Interviewer: How does a small helical binder grip a surface where exposed hydrophobic side chains lie among charges of both signs? That is the problem at this site on a DarT ssDNA thymidine ADP-ribosyltransferase family protein from Roseobacteraceae.

The target: MTLTKFIERIRAGHVLKSLYHFTDRQNLTSINQHGILSKNEMKRRGFWPVKPSGNQWSWDADDIKGISDYVSICMTRDHPMCHTAVVEQRISDPCDICIDPIVLNQEGVLFCFDIANKTGVSLQALTDILPQIDTAVLYDRTDWKNAEIQDRLKKVKKYEILIPNAVPTNIIQRVIDK

The starting 63-residue minibinder: MEELDEQEYEIELMYYSLKNIYEEHQEMLDEGGATDKQIKAMFKYFYKQVKKFLKAVKEFLEQ

Structure prediction before any mutation:
């Protein structure tokens, strides 16, 4: 599978048709103006430490694994870290930002099959592992009542795609309330 | 016809998502250590997802 075909596969999904970044709605003004920035990109642009309270939740964990140069995005709208962040009150007003999968053409995109900041999780170049991504359970119509499909759905919701530096505003499509 | 079938499928996936959230919530409670505020945040989040599900069902029924 080529990267071009992978992008078209996402766009043709039954339910999931974009890539997603979960965040607090408080961040939308900055995102609409500047795009979705990695922690280190915010520092390079001089926005650090300019913030209202509470909008740093996911970024602080990124320093531990050295992923502060990346924007984390998800292939589903139900990544477990969003629920965790809400429960731990790091996010008070969650939303998903829909991102055109054309973003995957950026150089240096990485992929994780599990939560990126979890110990033991490998960061791999997206183009090296495209055949291993379970696109069928993500983008085809599935028998979600089937136990094997349920197990595959649970695995794919943990997928993370790491975009170097920034997701630009011109490929942000819309915002979904959570 | 295809539009209604896709809406129904999306509703089914939303139901499955609610079931997963509830199961994750039960696992967190079983592990212990969650504060009363964290438990309330769990239920507040779940409540918001239930509202989205009901809205989707209502819109489907209005087709």
């Amino acid at each position: 599978m080529t990267l071009t075909k992978f992008i078209e596969r996402i766009r043709a999904g039954h339910v999931l048709k974009s890539l997603y970044h979960f965040t607090d709605r408080q961040n939308l003004t900055s995102i609409n103006q500047h795009g979705i920035l990695s922690k280190n990109e915010m520092k390079r642009r001089g926005f650090w430490p300019v913030k209202p309270s509470g909008n740093q939740w996911s970024w602080d964990a990124d320093d531990i694994k050295g992923i502060s140069d990346y924007v984390s995005i998800c292939m589903t709208r139900d990544h477990p870290m969003c629920h965790t962040a809400v429960v731990e009150q790091r996010i008070s007003d969650p939303c998903d930002i829909c991102i055109d999968p054309i973003v995957l053409n950026q150089e240096g995109v990485l992929f994780c099959f599990d939560i990126a900041n979890k110990t033991g999780v490998s960061l791999q170049a997206l183009t090296d592992i495209l055949p291993q991504i379970d696109t069928a359970v993500l983008y085809d119509r599935t028998d979600w009542k089937n136990a094997e499909i349920q197990d595959r759905l649970k695995k794919v919701k943990k997928y993370e795609i790491l975009i170097p530096n920034a997701v630009p505003t011109n490929i942000i499509q819309r915002v979904i309330d959570k | 016809m295809e539009e209604l079938d896709e809406q129904e499928y999306e509703i089914e996936l939303m139901y499955y998502s609610l079931k997963n959230i509830y199961e994750e919530h039960q696992e967190m409670l079983d592990e212990g250590g969650a504060t009363d505020k964290q438990i309330k945040a769990m239920f507040k989040y779940f409540y918001k997802q239930v509202k989205k599900f009901l809205k989707a069902v209502k819109e489907f029924l209005e087709q």

Designer: Nothing here is measured in a lab; structures and outcomes alike are computed. Each design is built on the incumbent, the best so far, and compared with it.

Interviewer: Binder Y9 rests against target H14, V15 and R141 and hydrogen-bonds to T142, while binder K37 meets target Q89. Gain, loss or no change from Y9->S with K37->E?

Designer: No predicted change, so the start stays. S9 hydrogen-bonds to target H14, and E37 only grazes Q89. New contacts elsewhere, including a salt bridge from binder E6 to target K17, may offset the missing ring.

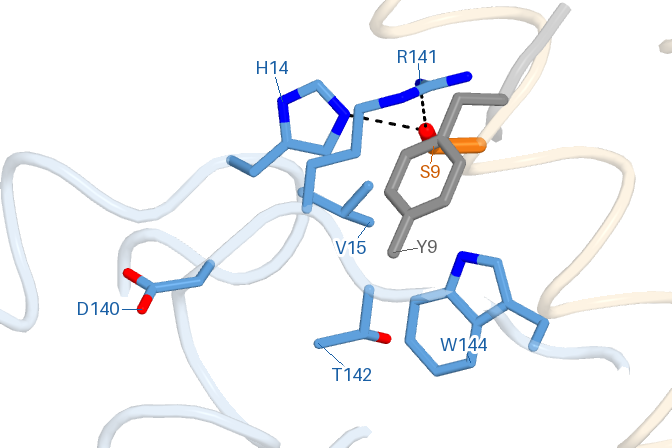
Y9->S beside target H14, V15, R141 and T142, with the old side chain gray, the new one orange and target residues blue. Each close-up shows one of several predicted models, with close polar atoms joined by dashes; a bond that most other predictions lack is treated as absent in the text.

Interviewer: Binder E10, like Y9, touches target V15. What would you anticipate from Y9->K with E10->I?

Designer: A large predicted decline, and the pair is dropped. The binder cannot be placed reliably, so contacts offer no explanation. Lysine might be repelled by target R141, but neither substitution is isolated.

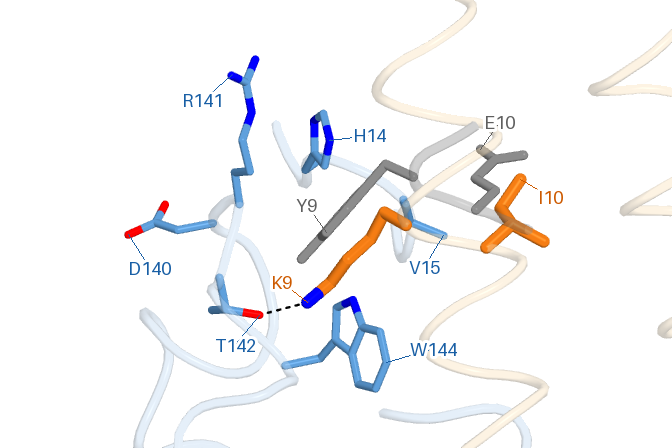
Y9->K and E10->I near target H14, V15, R141 and T142.

Interviewer: Binder K52 hydrogen-bonds to the backbone of target D177. Say we make K52->E. Gain, loss or no real change?

Designer: No real change is predicted, and K52 stays. E52 hardly reaches D177, but salt bridges from binder E6 and K48 to target R141 and D93, respectively, may compensate.

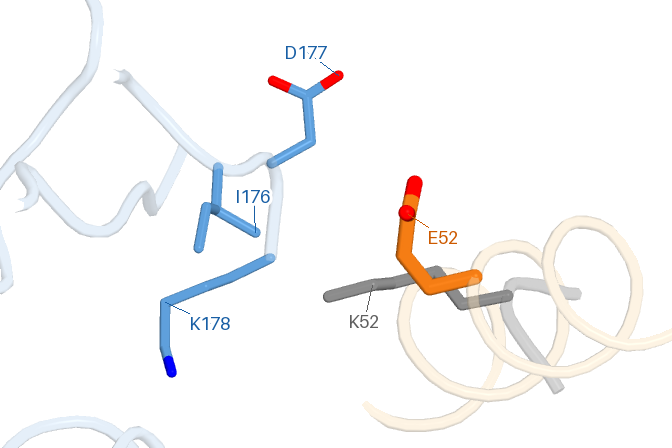
K52->E beside target I176, D177 and K178.

Interviewer: Binder Y15 lies against target W144, and binder N20 brushes target K154 and K157. Does Y15->F with N20->E improve binding?

Designer: No, predicted binding stays about the same, and neither is kept. F15 still meets W144, suggesting the hydroxyl is dispensable. E20 forms a salt bridge with K157 but approaches target D78, so attraction and repulsion may cancel.

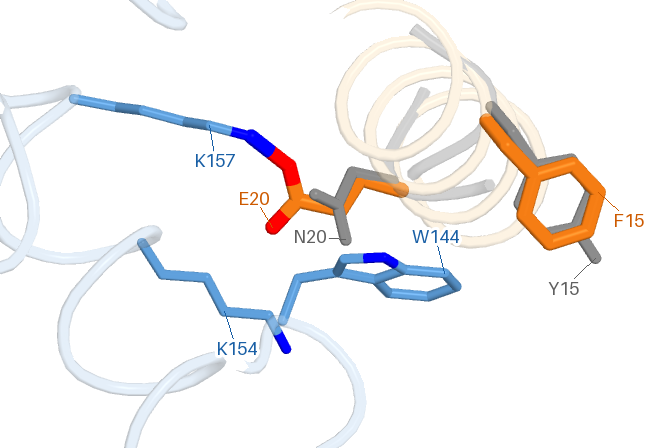
Y15->F and N20->E with target W144, K154 and K157.

Interviewer: Binder K48 only skims target D93, P94 and K178. How is binding affected by K48->R?

Designer: Positively, in the prediction, and this becomes the incumbent. R48 forms a salt bridge with D93 and lies against P94 and K178, hydrogen-bonding to their backbones. The charge is unchanged, so the benefit probably comes from arginine's broad guanidinium group, which donates hydrogen bonds in several directions.

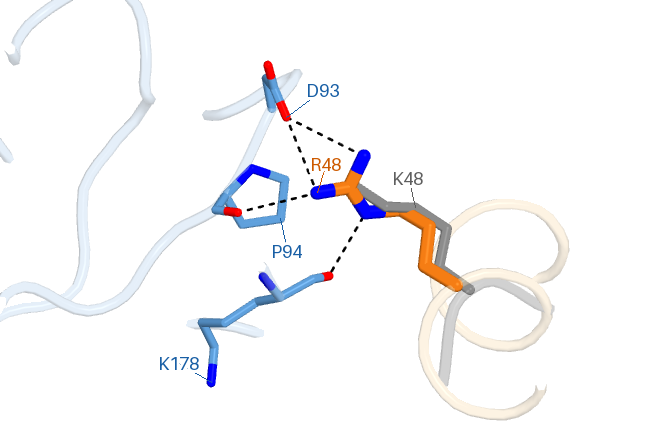
K48->R among target D93, P94 and K178.

Interviewer: Binder E24 forms a salt bridge with target K157. Would you classify E24->R as affinity-enhancing, affinity-reducing or neutral?

Designer: Neutral, as modelled, so E24 remains. R24 gives up the bridge and settles against target H83, perhaps an even trade.

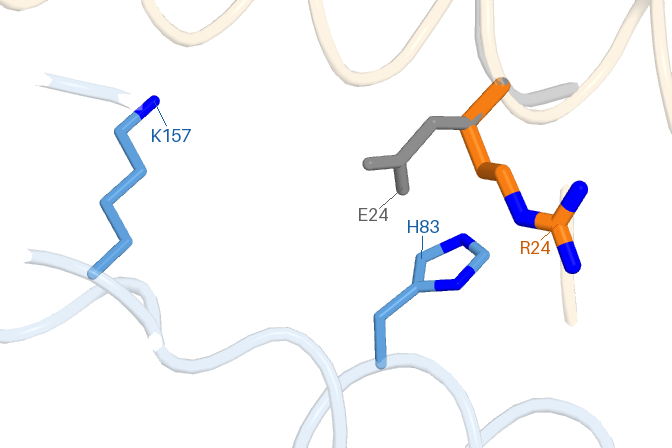
E24->R with target H83 and K157.

Interviewer: Binder Y16 nestles against target W144, Q150 and L153. Gain, loss or no change from Y16->V?

Designer: A predicted loss, so Y16 stays. V16 reaches only W144. The short, branched side chain probably cannot span the surface that the ring covers.

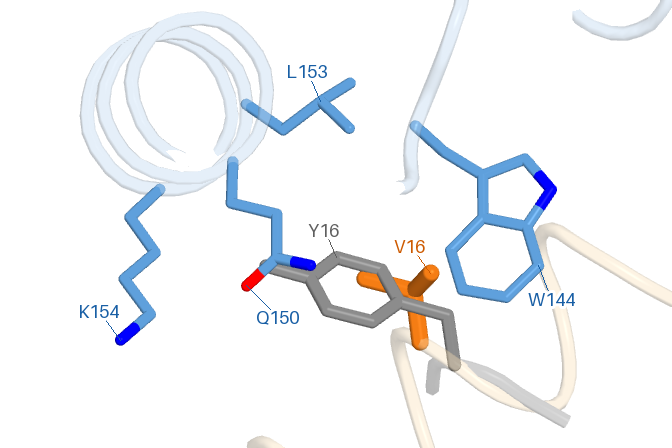
Y16->V beside target W144, Q150 and L153.

Interviewer: Binder E10 touches target V15, and binder E12 hydrogen-bonds to target W144. What would you expect from E10->Q with E12->D?

Designer: A decline in predicted binding, and both are discarded. Q10 scarcely meets V15, while D12 touches W144 without the hydrogen bond. Aspartate may be too short to make it, though either substitution could be responsible.

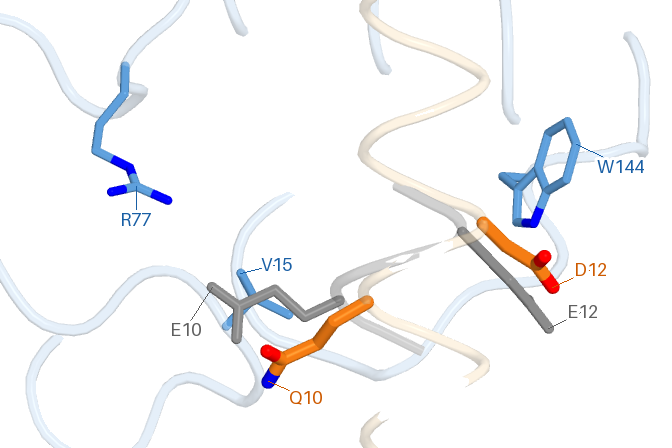
E10->Q and E12->D near target V15, R77 and W144.

Interviewer: In the incumbent, binder N20 has no lasting target contact. Say we introduce N20->E alone. Gain, loss or neither?

Designer: No real change is computed, so N20 stays. E20 forms salt bridges with target K154 and K157, but binder E24 loses its own to K157. The glutamates may compete for that lysine.

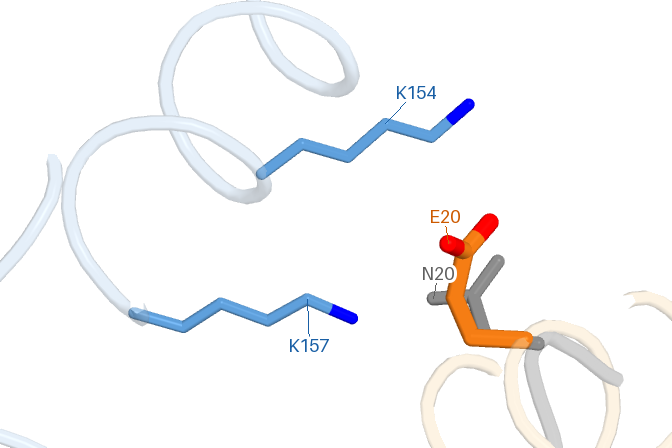
N20->E beside target K154 and K157.

Interviewer: Binder R48 engages target D93, P94 and K178. Does R48->E make it bind better?

Designer: No, it is predicted to bind worse, so R48 is retained. E48 only brushes K178. Glutamate can neither pair with D93 nor donate those backbone hydrogen bonds, which likely explains the loss.

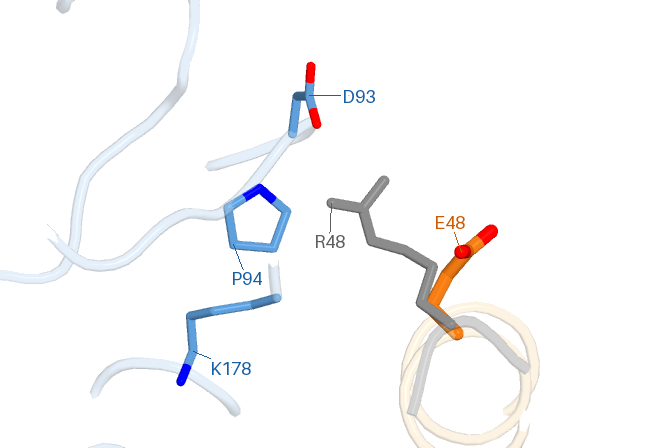
R48->E among target D93, P94 and K178.

Interviewer: Back to binder E10, against target V15. How is binding affected by E10->R?

Designer: It isn't, really, as modelled, and the incumbent stands. R10 makes no stable contact, so touching V15 from here seems dispensable. That points toward E12->D as the cause of the earlier pair's decline, without proving it.

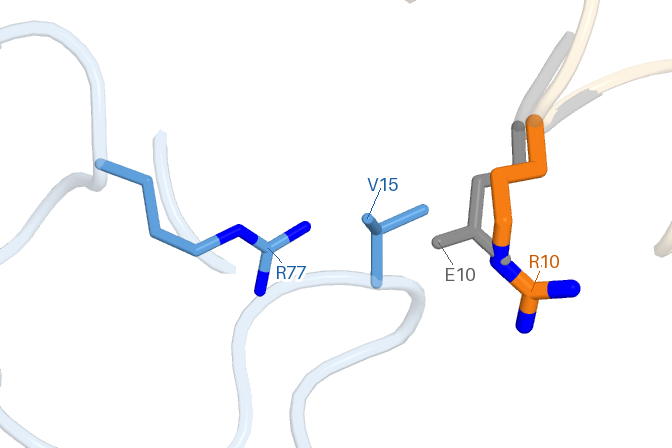
E10->R near target V15 and R77.

Interviewer: Binder H25 has no consistent partner on the target. Is H25->S affinity-enhancing, affinity-reducing or neutral?

Designer: Affinity-enhancing, by prediction, giving a new incumbent. S25 merely grazes target H83, but binder E24 now hydrogen-bonds to that histidine and binder M28 presses against it. A smaller side chain may let its neighbors settle closer, apparently outweighing the loss of binder E10's contact with target V15 and binder R48's hydrogen bond to target P94.

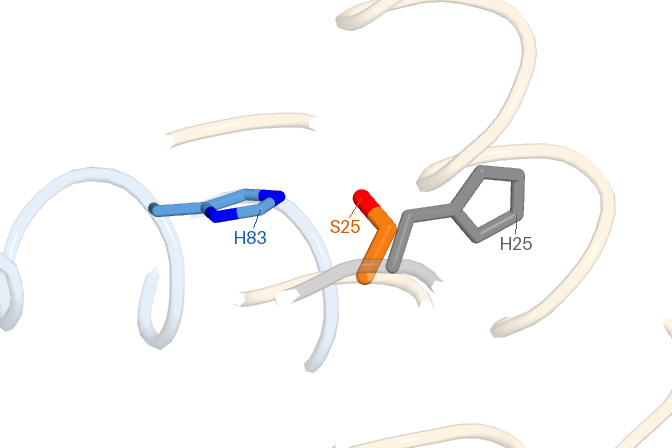
H25->S beside target H83.

Interviewer: Binder S17 lightly touches target D78. Gain, loss or no change from S17->D?

Designer: A predicted loss, so S17 stays. D17 puts a negative charge beside D78, and repulsion is the likely cause. Binder L13 also slips off target V15.

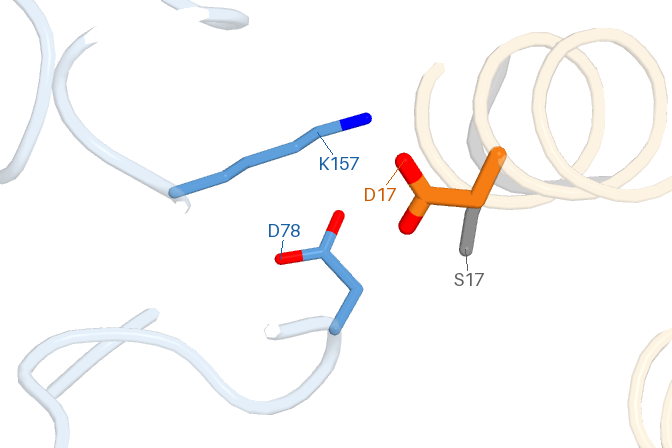
S17->D near target D78 and K157.

Interviewer: Binder K52 now leans on target K178 while hydrogen-bonding to D177. What would you anticipate from K52->L?

Designer: Essentially no predicted change, and it is not kept. L52 rests against both residues without the hydrogen bond. As with glutamate here, that bond seems expendable.

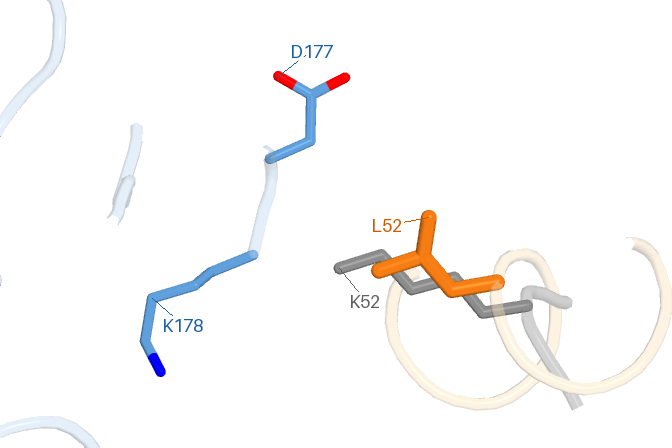
K52->L beside target D177 and K178.

Interviewer: Binder E6 hydrogen-bonds to target H14 and pairs with R141, while binder Q38 touches target V87. Say we combine E6->Q and Q38->M. Gain, loss or no real change?

Designer: A predicted gain, and both enter the incumbent. Q6 loses the salt bridge but lies against H14, keeping that hydrogen bond. M38 covers V87, and binder M28 now reaches target T84. Nonpolar methionine plausibly suits valine better, but the credit cannot be divided.

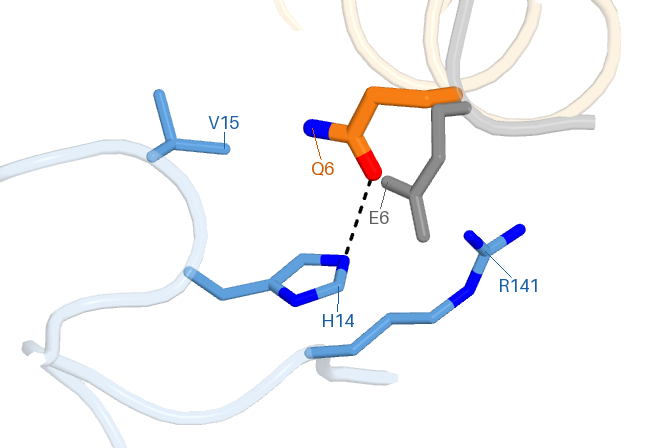
E6->Q near target H14, V15 and R141.

Interviewer: Binder E24 now holds both target H83 and K157. Does E24->R improve binding in this setting?

Designer: No, predicted binding is worse, so E24 stays. R24 touches H83 but makes neither polar link, and binder M28 loses target H83 and T84. A once neutral substitution probably hurts because there is now more to disrupt.

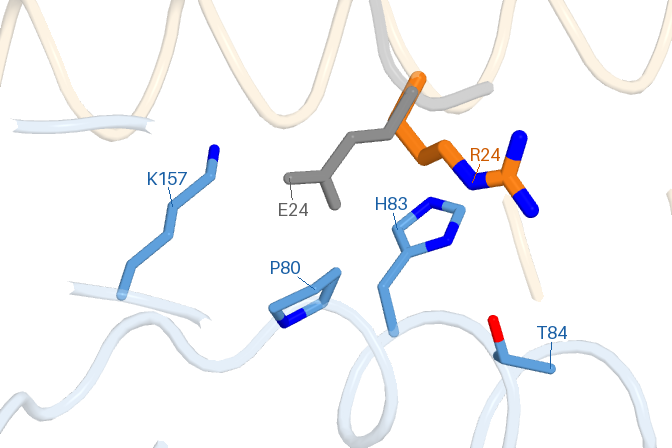
E24->R with target P80, H83, T84 and K157.

Interviewer: Which design is best overall?

Designer: The one carrying E6->Q, H25->S, Q38->M and K48->R. It is predicted to be far better than the start, with a confidently modelled interface where binder S25 also hydrogen-bonds to target H83.

Its sequence: MEELDQQEYEIELMYYSLKNIYEESQEMLDEGGATDKMIKAMFKYFYRQVKKFLKAVKEFLEQ

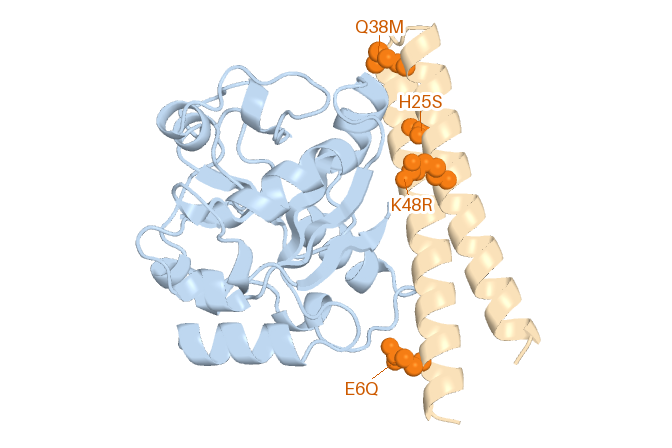
The final complex, with the target pale blue, the binder pale orange and the substituted side chains as orange spheres.

Interviewer: So what does this target want from a binder?

Designer: On the binder's first helix, the predictions favor a large ring at 16 and probably glutamate at 12, both against target W144. They favor glutamate at 24 between target H83 and K157, with a small residue at 25. Nonpolar binder residues at 28, 38, 41 and 42 surround target V87, though their individual worth is untested. On the second helix, arginine at 48 is preferred for target D93 and the nearby backbone.

Binder positions 20 and 52 appear tolerant, and extra salt bridges alone promise no gain. The predictions argue against acids at 17 or 48, which face target aspartates, against valine at 16, against combining lysine at 9 with isoleucine at 10, and against reversing the charge at 24 once it engages target H83.